# Side-chain replacements in a minibinder against a DUF5655 protein

The starting design was a helical minibinder of 92 residues, modelled against a DUF5655 domain-containing protein from Cerasicoccus.

Target sequence: MEKLAMLLQAKKANPELAHDVVSAASDWLKTQLQTAQVEFHFADCEKDYCGFATFQINSIYRGSALTLYLKIAEVRATPYVFADIRVRNGVQHVMFPFFGELGSDEGKEILLNYIADFLLSVE

Starting binder sequence: SREELLRRLRERLEEVRRLFRESGEDSEEVELAIKAYEKYAEHRLRRNPNTRRKVEMFLRIPPEDLKELFKEFARFFSPEDLRRYIEYFERR

Modelled complex:
């Protein structure tokens, strides 16, 4: 009973904050991609329950179509990103994920370098 | 050093596993996700200096937050896909 009350209060206190945190990080990334003229697809998170927002960026590497998925999520007021690369035309190999935090300039820089490596197909 | 970074990574991943067990949220899907990350990082650290920065960033994330992130990561992949990724990196 005491635990349920604490959980209800935590959920009531966090949904708008989680949405704001994810939206701010997403807006930053949208600006970066738009300024660099990088095409992307974006799916926003729900306001009352925020799992994550999703970016999709396509590239071609050695004849294979690749899609970089970036998921932005909030955990304890911190924006995080995790990334996955999928072969668009193949079904066998998905490149392993990247995990980063977007609450700092260093974390943002590392993400931008990761995206650039993907777009230039540098391993 | 590369070996020290791998040691720290393995310690952090064991800490994350412990958090999953303590909360009763451990599962095959979560374990496969953790193992896939471990095998990928092991493989890429031998080949790509940019991987060091990525693992160092990973290690700055609190274990409690990593636990929540691995829950979300595990939801994106089927266990079959994760097993194939692990086998791929183990052979390489």
């Amino acid at each position: 009973m005491e635990k349920l009350a604490m959980l209800l209060q935590a959920k009531k206190a966090n949904p708008e904050l989680a949405h704001d945190v994810v939206s701010a990080a997403s807006d930053w990334l949208k600006t970066q991609l738009q300024t660099a003229q990088v095409e992307f697809h974006f799916a926003d998170c729900e306001k009352d329950y925020c799992g994550f927002a999703t970016f999709q960026i396509n590239s071609i590497y050695r004849g294979s179509a690749l899609t970089l998925y970036l998921k932005i999520a909030e955990v304890r007021a911190t924006p995080y990103v995790f990334a996955d690369i999928r072969v668009r035309n193949g079904v066998q190999h998905v490149m392993f994920p990247f995990f980063g935090e977007l609450g700092s300039d260093e974390g943002k820089e590392i993400l931008l370098n990761y995206i650039a490596d993907f777009l230039l197909s540098v391993e | 050093s590369r070996e020290e970074l791998l040691r720290r990574l393995r310690e952090r991943l064991e800490e994350v596993r412990r958090l999953f067990r303590e909360s009763g949220e451990d599962s095959e899907e979560v374990e496969l996700a953790i193992k896939a990350y471990e095998k990928y990082a092991e493989h890429r650290l031998r080949r790509n200096p940019n991987t060091r920065r990525k693992v160092e960033m990973f290690l700055r994330i609190p274990p409690e937050d990593l636990k929540e992130l691995f829950k979300e990561f595990a939801r994106f992949f089927s266990p079959e896909d994760l097993r194939r990724y692990i086998e791929y990196f183990e052979r390489r």

Every verdict on binding came from a computed assessment of a predicted structure, and nothing was measured.

The binder lay across a hydrophobic target loop running from Val94 to Phe99. Binder residues Tyr37, Phe58, Ile61, Leu69, Phe70 and Phe73 gathered around the target's Phe99. On one side, the binder's fourth helix covered target strands bearing Val75, Tyr80 and Phe82, and its Glu64 and Asp65 formed salt bridges with target Arg76. On the other, its third helix met the target helix carrying Glu106, Ile110 and Tyr114. This design was the first lead, and each step modified the current lead.

## Step 1: Asp81 to Arg and Phe89 to Leu

Introducing Asp81 to Arg and Phe89 to Leu gave tighter predicted binding, and both were carried forward. In the fifth helix, Asp81 had made no lasting contact, whereas Arg81 formed a salt bridge with target Asp84, despite lying near target Arg86. Neither residue at position 89 engaged the target. The new charge pair was the likelier cause, although it was not tested alone.

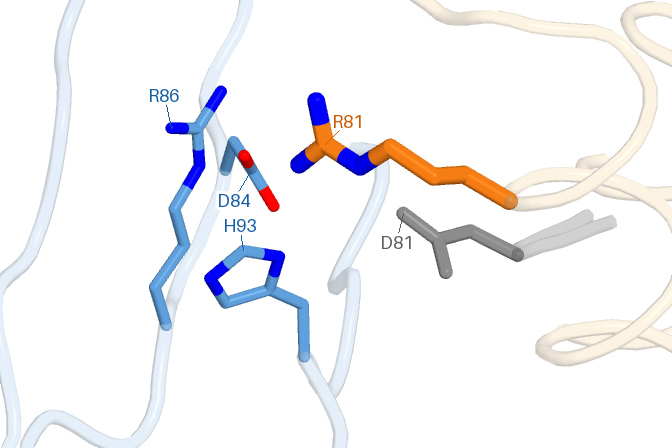
Asp81 to Arg, with the old side chain in gray, the new in orange, and target Asp84, Arg86 and His93 in blue. Only one of the repeated predictions is pictured each time, with dashes for its possible hydrogen bonds; a bond that most other predictions lack is treated as absent in the text.

## Step 2: Met57 to Gly, Leu69 to Asn and Glu72 to Asp

The variant with Met57 to Gly, Leu69 to Asn and Glu72 to Asp fell far short of the current lead in predicted binding and was discarded. Glycine lost methionine's contacts with target Phe98, Gly100 and Ile110, and the binder sat differently. Asn69 left target Val75, Tyr80 and Phe99 for Met95 and the Gln92 backbone, while Asp72 paired with target Arg62. Removing two hydrophobic side chains probably undermined the original placement.

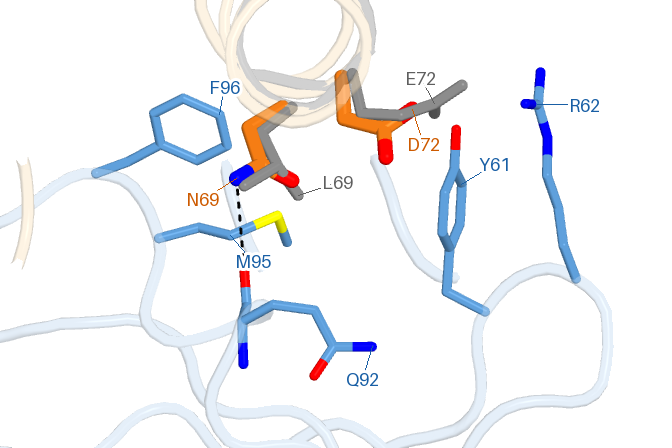
Glu72 to Asp and Leu69 to Asn near target Arg62, Gln92, Met95 and Phe96, with the old binder laid onto the new pose.

## Step 3: Met57 to Gln and Leu89 to Phe

Predicted binding under Met57 to Gln and Leu89 to Phe was severely impaired, so the lead stood. In the third helix, Gln57 still touched target Gly100 and Ile110 but not Phe98, while Phe89 reached target Phe96. Binder Tyr37 and Leu69 lost target Phe99 and Val75, respectively. These scattered losses may have mattered, but neither replacement could be blamed alone.

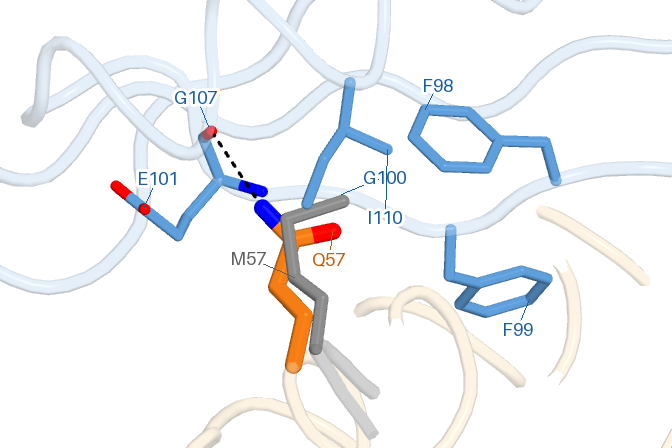
Met57 to Gln beside target Phe98, Gly100 and Ile110.

## Step 4: Leu69 to Pro and Phe76 to Pro

Introducing Leu69 to Pro and Phe76 to Pro gave far looser predicted binding, and neither was kept. Leu69 had rested on target Val75, Tyr80 and Phe99, and Phe76 on target Lys71, but the variant could not be placed reliably. Proline lacks the backbone hydrogen-bond donor a helix needs, so the pair plausibly disrupted the fourth helix.

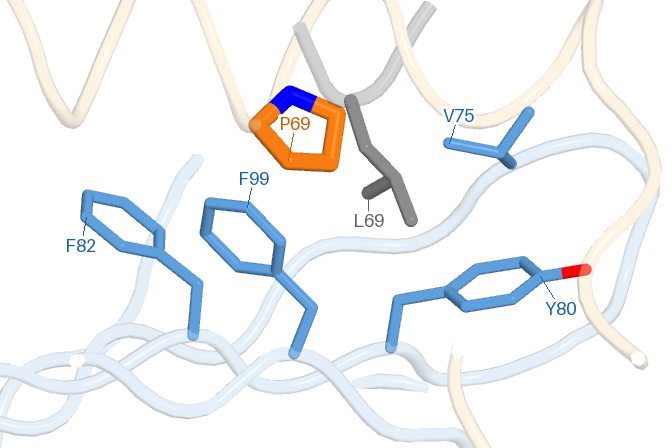
Leu69 to Pro with target Val75, Tyr80, Phe82 and Phe99.

## Step 5: Tyr40 to Phe, Pro62 to Ser and Phe73 to Ala

The variant combining Tyr40 to Phe, Pro62 to Ser and Phe73 to Ala greatly underperformed the current lead in modelled binding and was dropped. Its position on the target was uncertain. Tyr40 had contacted target Phe96 and Pro97, and the loop residue Pro62 had been peripheral. Phe73 had nestled among target Phe82, Met95, Pro97 and Phe99, making a cavity left by alanine a reasonable, unproven explanation.

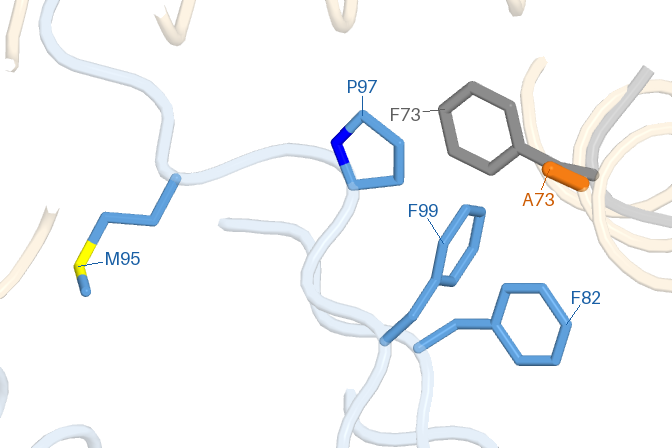
Phe73 to Ala among target Phe82, Met95, Pro97 and Phe99.

## Step 6: Phe58 to Val and Glu72 to Leu

Computed binding under Phe58 to Val and Glu72 to Leu was impaired, and the lead was unchanged. Position 58 still met target Phe99, and position 72 still met target Phe52, so the contacts did not explain the decline. Valine may have covered the Phe99 ring less fully than phenylalanine had.

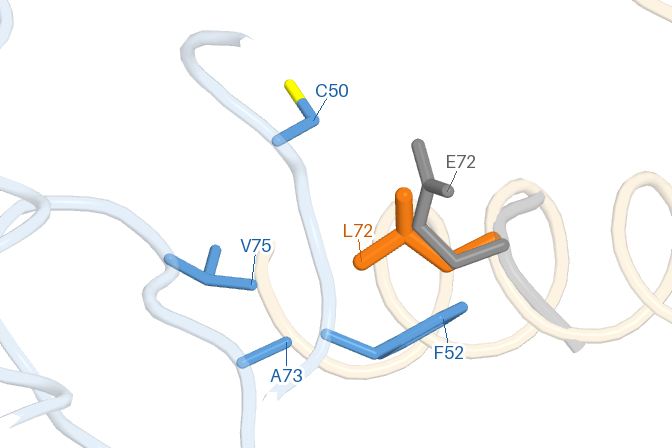
Glu72 to Leu near target Phe52, Ala73 and Val75.

## Step 7: Asn50 to Leu, Lys54 to Ile and Tyr85 to Trp

Introducing Asn50 to Leu, Lys54 to Ile and Tyr85 to Trp tightened predicted binding and produced a new lead. In the third helix, Leu50 reached target Asn113 and Tyr114, where asparagine had had no regular partner, and Ile54 kept target Phe98 while giving up Tyr114. Trp85 lay against target Val94 and Phe96, whereas tyrosine had touched Met95 and Pro97 and hydrogen-bonded to the Met95 backbone. Added nonpolar surface may have helped, though the credit belonged to the set.

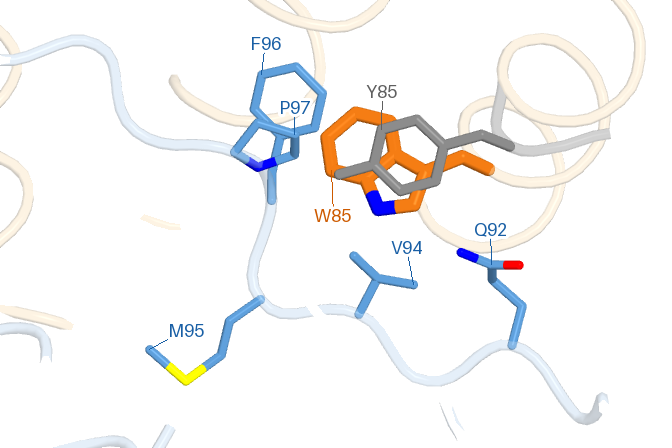
Tyr85 to Trp along target Val94, Met95, Phe96 and Pro97.

## Step 8: Phe58 to Pro, Glu68 to Thr and Leu69 to Val

The variant with Phe58 to Pro, Glu68 to Thr and Leu69 to Val underperformed the current lead in predicted binding and was set aside. Thr68 retained target Val75, and Val69 touched more of the target than leucine had. However, Pro58 only grazed target Phe99, and binder Met57 lost target Phe98 and Ile110, suggesting that proline had disturbed the third helix.

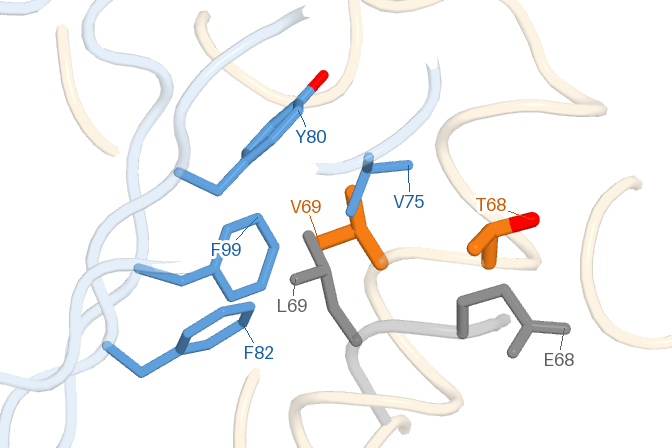
Leu69 to Val and Glu68 to Thr facing target Val75, Tyr80, Phe82 and Phe99.

## Step 9: Tyr40 to Arg and Asp65 to Tyr

Modelled binding under Tyr40 to Arg and Asp65 to Tyr was greatly impaired, and both were rejected. In the second helix, Arg40 exchanged target Phe96 for Pro97 and a hydrogen bond to the Met95 backbone. Tyr65 kept aspartate's neighbours but lost its salt bridge to target Arg76 and its hydrogen bond to target Tyr80. New polar contacts elsewhere apparently could not offset these losses.

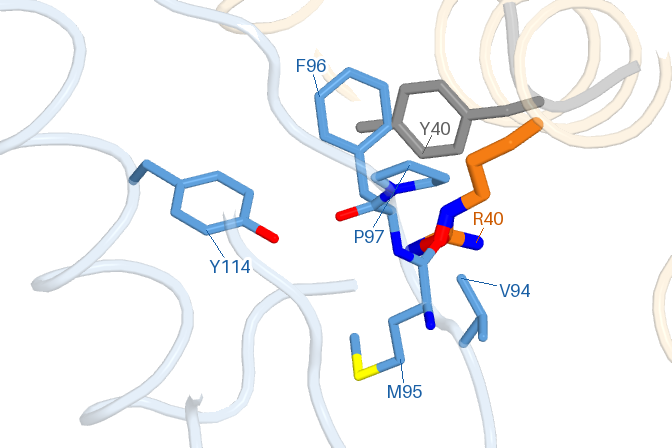
Tyr40 to Arg beside target Met95, Phe96 and Pro97.

## Step 10: Met57 to Gln and Phe73 to Gln

Introducing Met57 to Gln and Phe73 to Gln gave tighter predicted binding, and this variant became the lead. Gln57 lost target Phe98 but hydrogen-bonded to the backbone of target Glu101. Gln73 kept target Pro97 and Phe99 and traded Phe96 for Phe82, while binder Leu82 and Trp85 gained contacts with target Met95. Since Gln57 had also featured in the large decline of step 3, its value seemed to depend on the surrounding sequence.

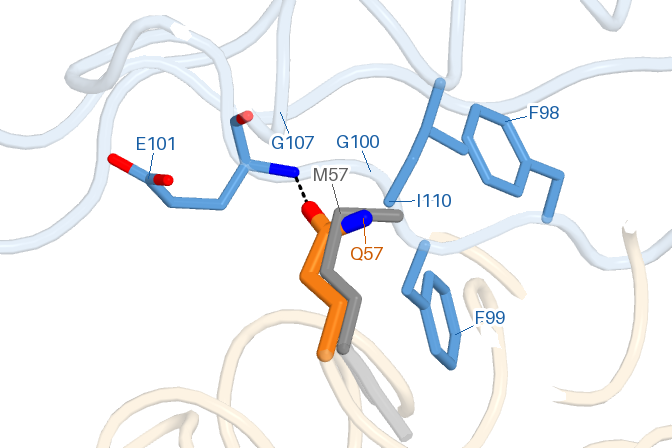
Met57 to Gln with target Phe98, Gly100, Glu101 and Ile110.

## Step 11: Leu50 to Asp, Arg53 to Asp and Glu68 to Lys

The variant carrying Leu50 to Asp, Arg53 to Asp and Glu68 to Lys trailed the current lead by far in predicted binding and was discarded. No dependable arrangement emerged. Leu50 had covered target Asn113 and Tyr114, Arg53 had paired with target Glu109, and Glu68 had touched target Val75. Two aspartates facing an already acidic target helix were probably repelled.

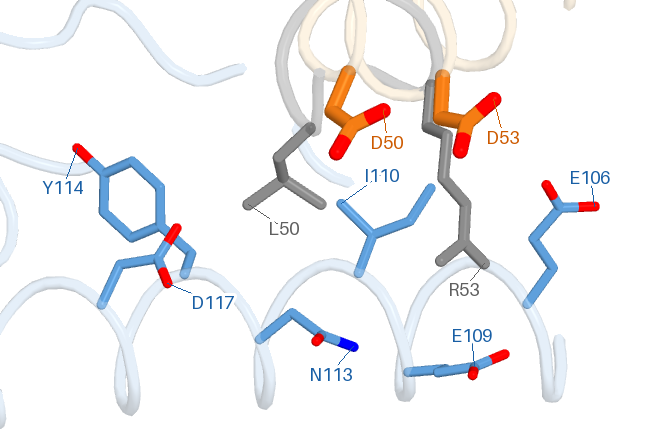
Leu50 to Asp and Arg53 to Asp near target Glu109, Asn113 and Tyr114, with the variant laid onto the earlier design's pose.

## Step 12: Leu50 to Phe, Glu64 to Lys and Phe70 to Leu

Expected binding under Leu50 to Phe, Glu64 to Lys and Phe70 to Leu was severely impaired, leaving the lead in place. The complex was too uncertain for its contacts to be read. Possible causes included crowding at target Asn113 and Tyr114 by Phe50, repulsion between Lys64 and target Arg76, and poorer coverage of target Phe99 by Leu70.

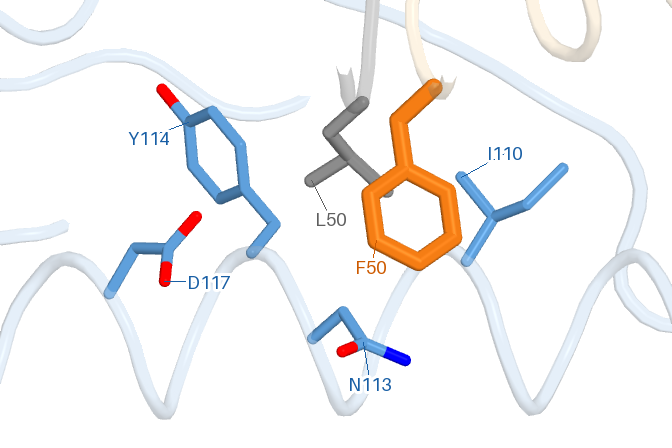
Leu50 to Phe opposite target Ile110, Asn113, Tyr114 and Asp117.

## Step 13: Tyr40 to Phe, Leu89 to Phe and Arg91 to Asn

Introducing Tyr40 to Phe, Leu89 to Phe and Arg91 to Asn left predicted binding about steady, and none was adopted. Phe40 retained target Phe96 and Pro97 and added Met95, suggesting that the ring mattered more than the hydroxyl. Phe89 and Asn91, near the binder's end, had no persistent target partners.

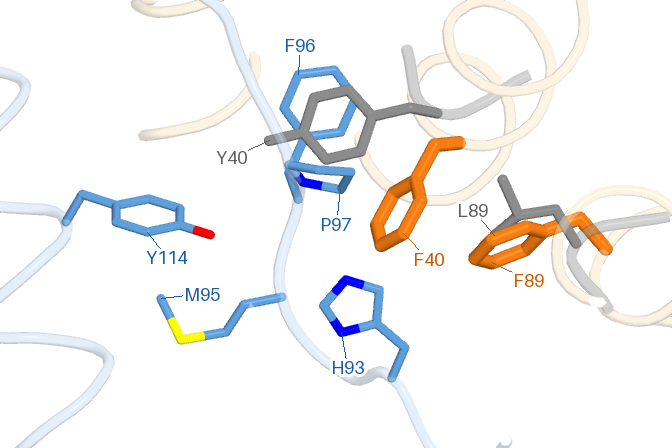
Tyr40 to Phe and Leu89 to Phe with target Met95, Phe96 and Pro97.

## Step 14: Arg2 to Asn, Glu72 to Lys and Leu89 to Phe

The variant with Arg2 to Asn, Glu72 to Lys and Leu89 to Phe roughly paralleled the current lead in computed binding and did not displace it. Positions 2 and 89 stayed out of the interface. Lys72 kept target Phe82 and exchanged Phe52 for Ala73 and Val75. Neither charge formed a salt bridge with the target here, which may explain why reversal was tolerated.

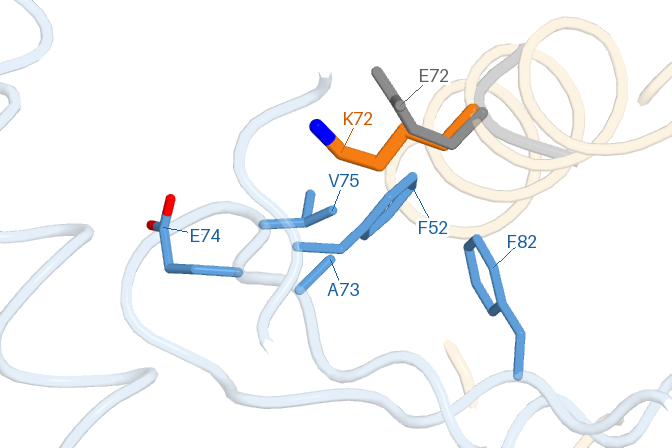
Glu72 to Lys among target Phe52, Ala73, Val75 and Phe82.

## Step 15: Arg44 to Gln and Arg46 to Pro

Predicted binding under Arg44 to Gln and Arg46 to Pro was essentially preserved, and the lead stood. Both side chains at position 44 merely brushed target Phe96, and the loss of some fifth-helix contacts with target His93 and Met95 had little apparent cost. Unlike the earlier prolines, Pro46 occupied a loop outside the interface, where it was presumably easier to accommodate.

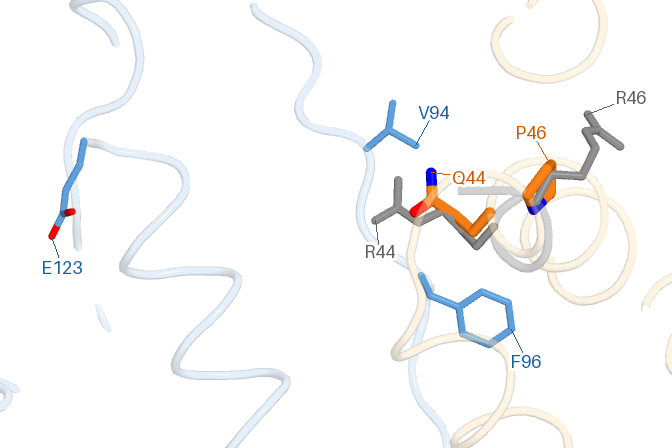
Arg44 to Gln and Arg46 to Pro with target Val94, Phe96 and Glu123.

## Step 16: Arg44 to Met and Phe77 to Met

Introducing Arg44 to Met and Phe77 to Met held modelled binding roughly steady, and neither was retained. Met44 settled against target Phe96, while Met77, in a loop, lost target Met95 and only skimmed Asp84. A gain at one site may have balanced a loss at the other.

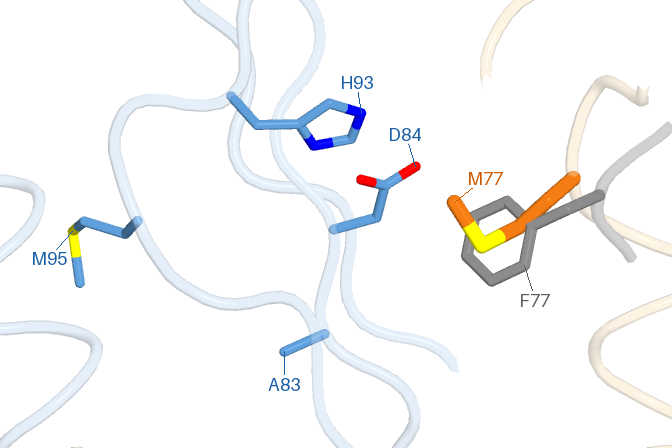
Phe77 to Met near target Asp84, His93 and Met95.

## Step 17: Leu50 to Asn and Glu72 to Leu

The variant with Leu50 to Asn and Glu72 to Leu about matched the current lead in predicted binding and was not adopted. Asn50 replaced packing against target Asn113 and Tyr114 with a hydrogen bond to the Ile110 backbone. Leu72 kept target Phe82 but lost Phe52. This suggested that Leu50 was dispensable, and that Phe58 to Val had been the costlier replacement in step 6.

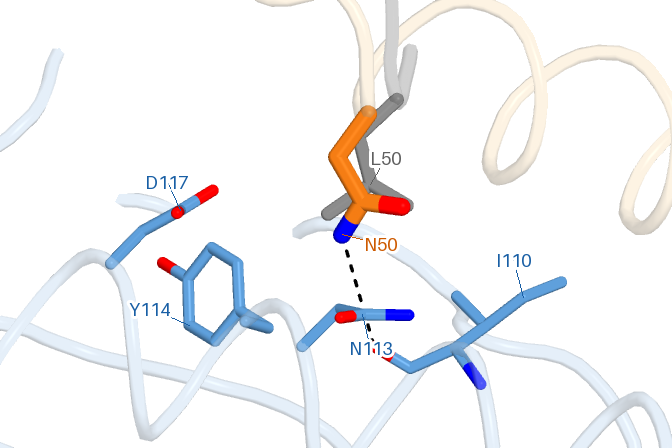
Leu50 to Asn beside target Ile110, Asn113 and Tyr114.

## Step 18: Arg53 to Tyr, Arg60 to Met and Gln73 to Glu

Predicted binding under Arg53 to Tyr, Arg60 to Met and Gln73 to Glu was greatly impaired, and all were rejected. The binder could not be positioned with confidence. Arg53 had formed a salt bridge with target Glu109, and Arg60 had lightly touched target Glu106. Removing these positive charges could have been costly, as could placing the charge of Glu73 among target Phe82, Pro97 and Phe99.

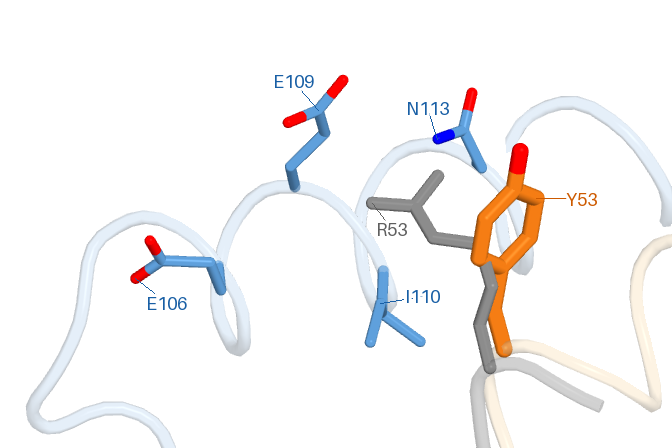
Arg53 to Tyr facing target Glu106, Glu109, Ile110 and Asn113.

## The resulting design

The best design was that of step 10, whose predicted binding far exceeded the start's and whose interface was modelled with confidence. It carried Asn50 to Leu, Lys54 to Ile, Met57 to Gln, Phe73 to Gln, Asp81 to Arg, Tyr85 to Trp and Phe89 to Leu.

Final binder sequence: SREELLRRLRERLEEVRRLFRESGEDSEEVELAIKAYEKYAEHRLRRNPLTRRIVEQFLRIPPEDLKELFKEQARFFSPERLRRWIEYLERR

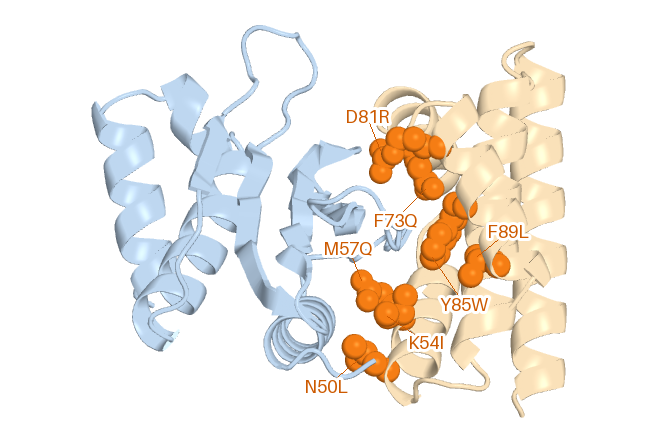
The whole final complex, with the target in pale blue, the binder in pale orange and side chains that differ from the start as orange spheres.

## What the target wanted from a binder

Because replacements always came in groups, preferences at single positions remained inferences. The predictions favored hydrophobic cover for the target's Val94 to Phe99 loop: aromatic rings at binder positions 37, 58 and 70 and leucine at 69 around target Phe99, a ring at 40 against target Phe96, and Ile54 and Trp85 alongside. Binder position 73 suited a sizeable uncharged residue, and glutamine there did best together with glutamine at 57.

Around this core, the predictions favored complementary charges, with binder Asp65 against target Arg76, binder Arg53 against target Glu109, and binder Arg81 against target Asp84. Binder positions 44 and 72 appeared permissive, and position 50 accepted leucine or asparagine. The predictions disfavored combinations that put proline in the contacting helices, cut core side chains down to glycine or alanine, removed the salt bridges of binder Arg53 or Asp65, or directed acidic residues at the target's acidic helix or hydrophobic centre.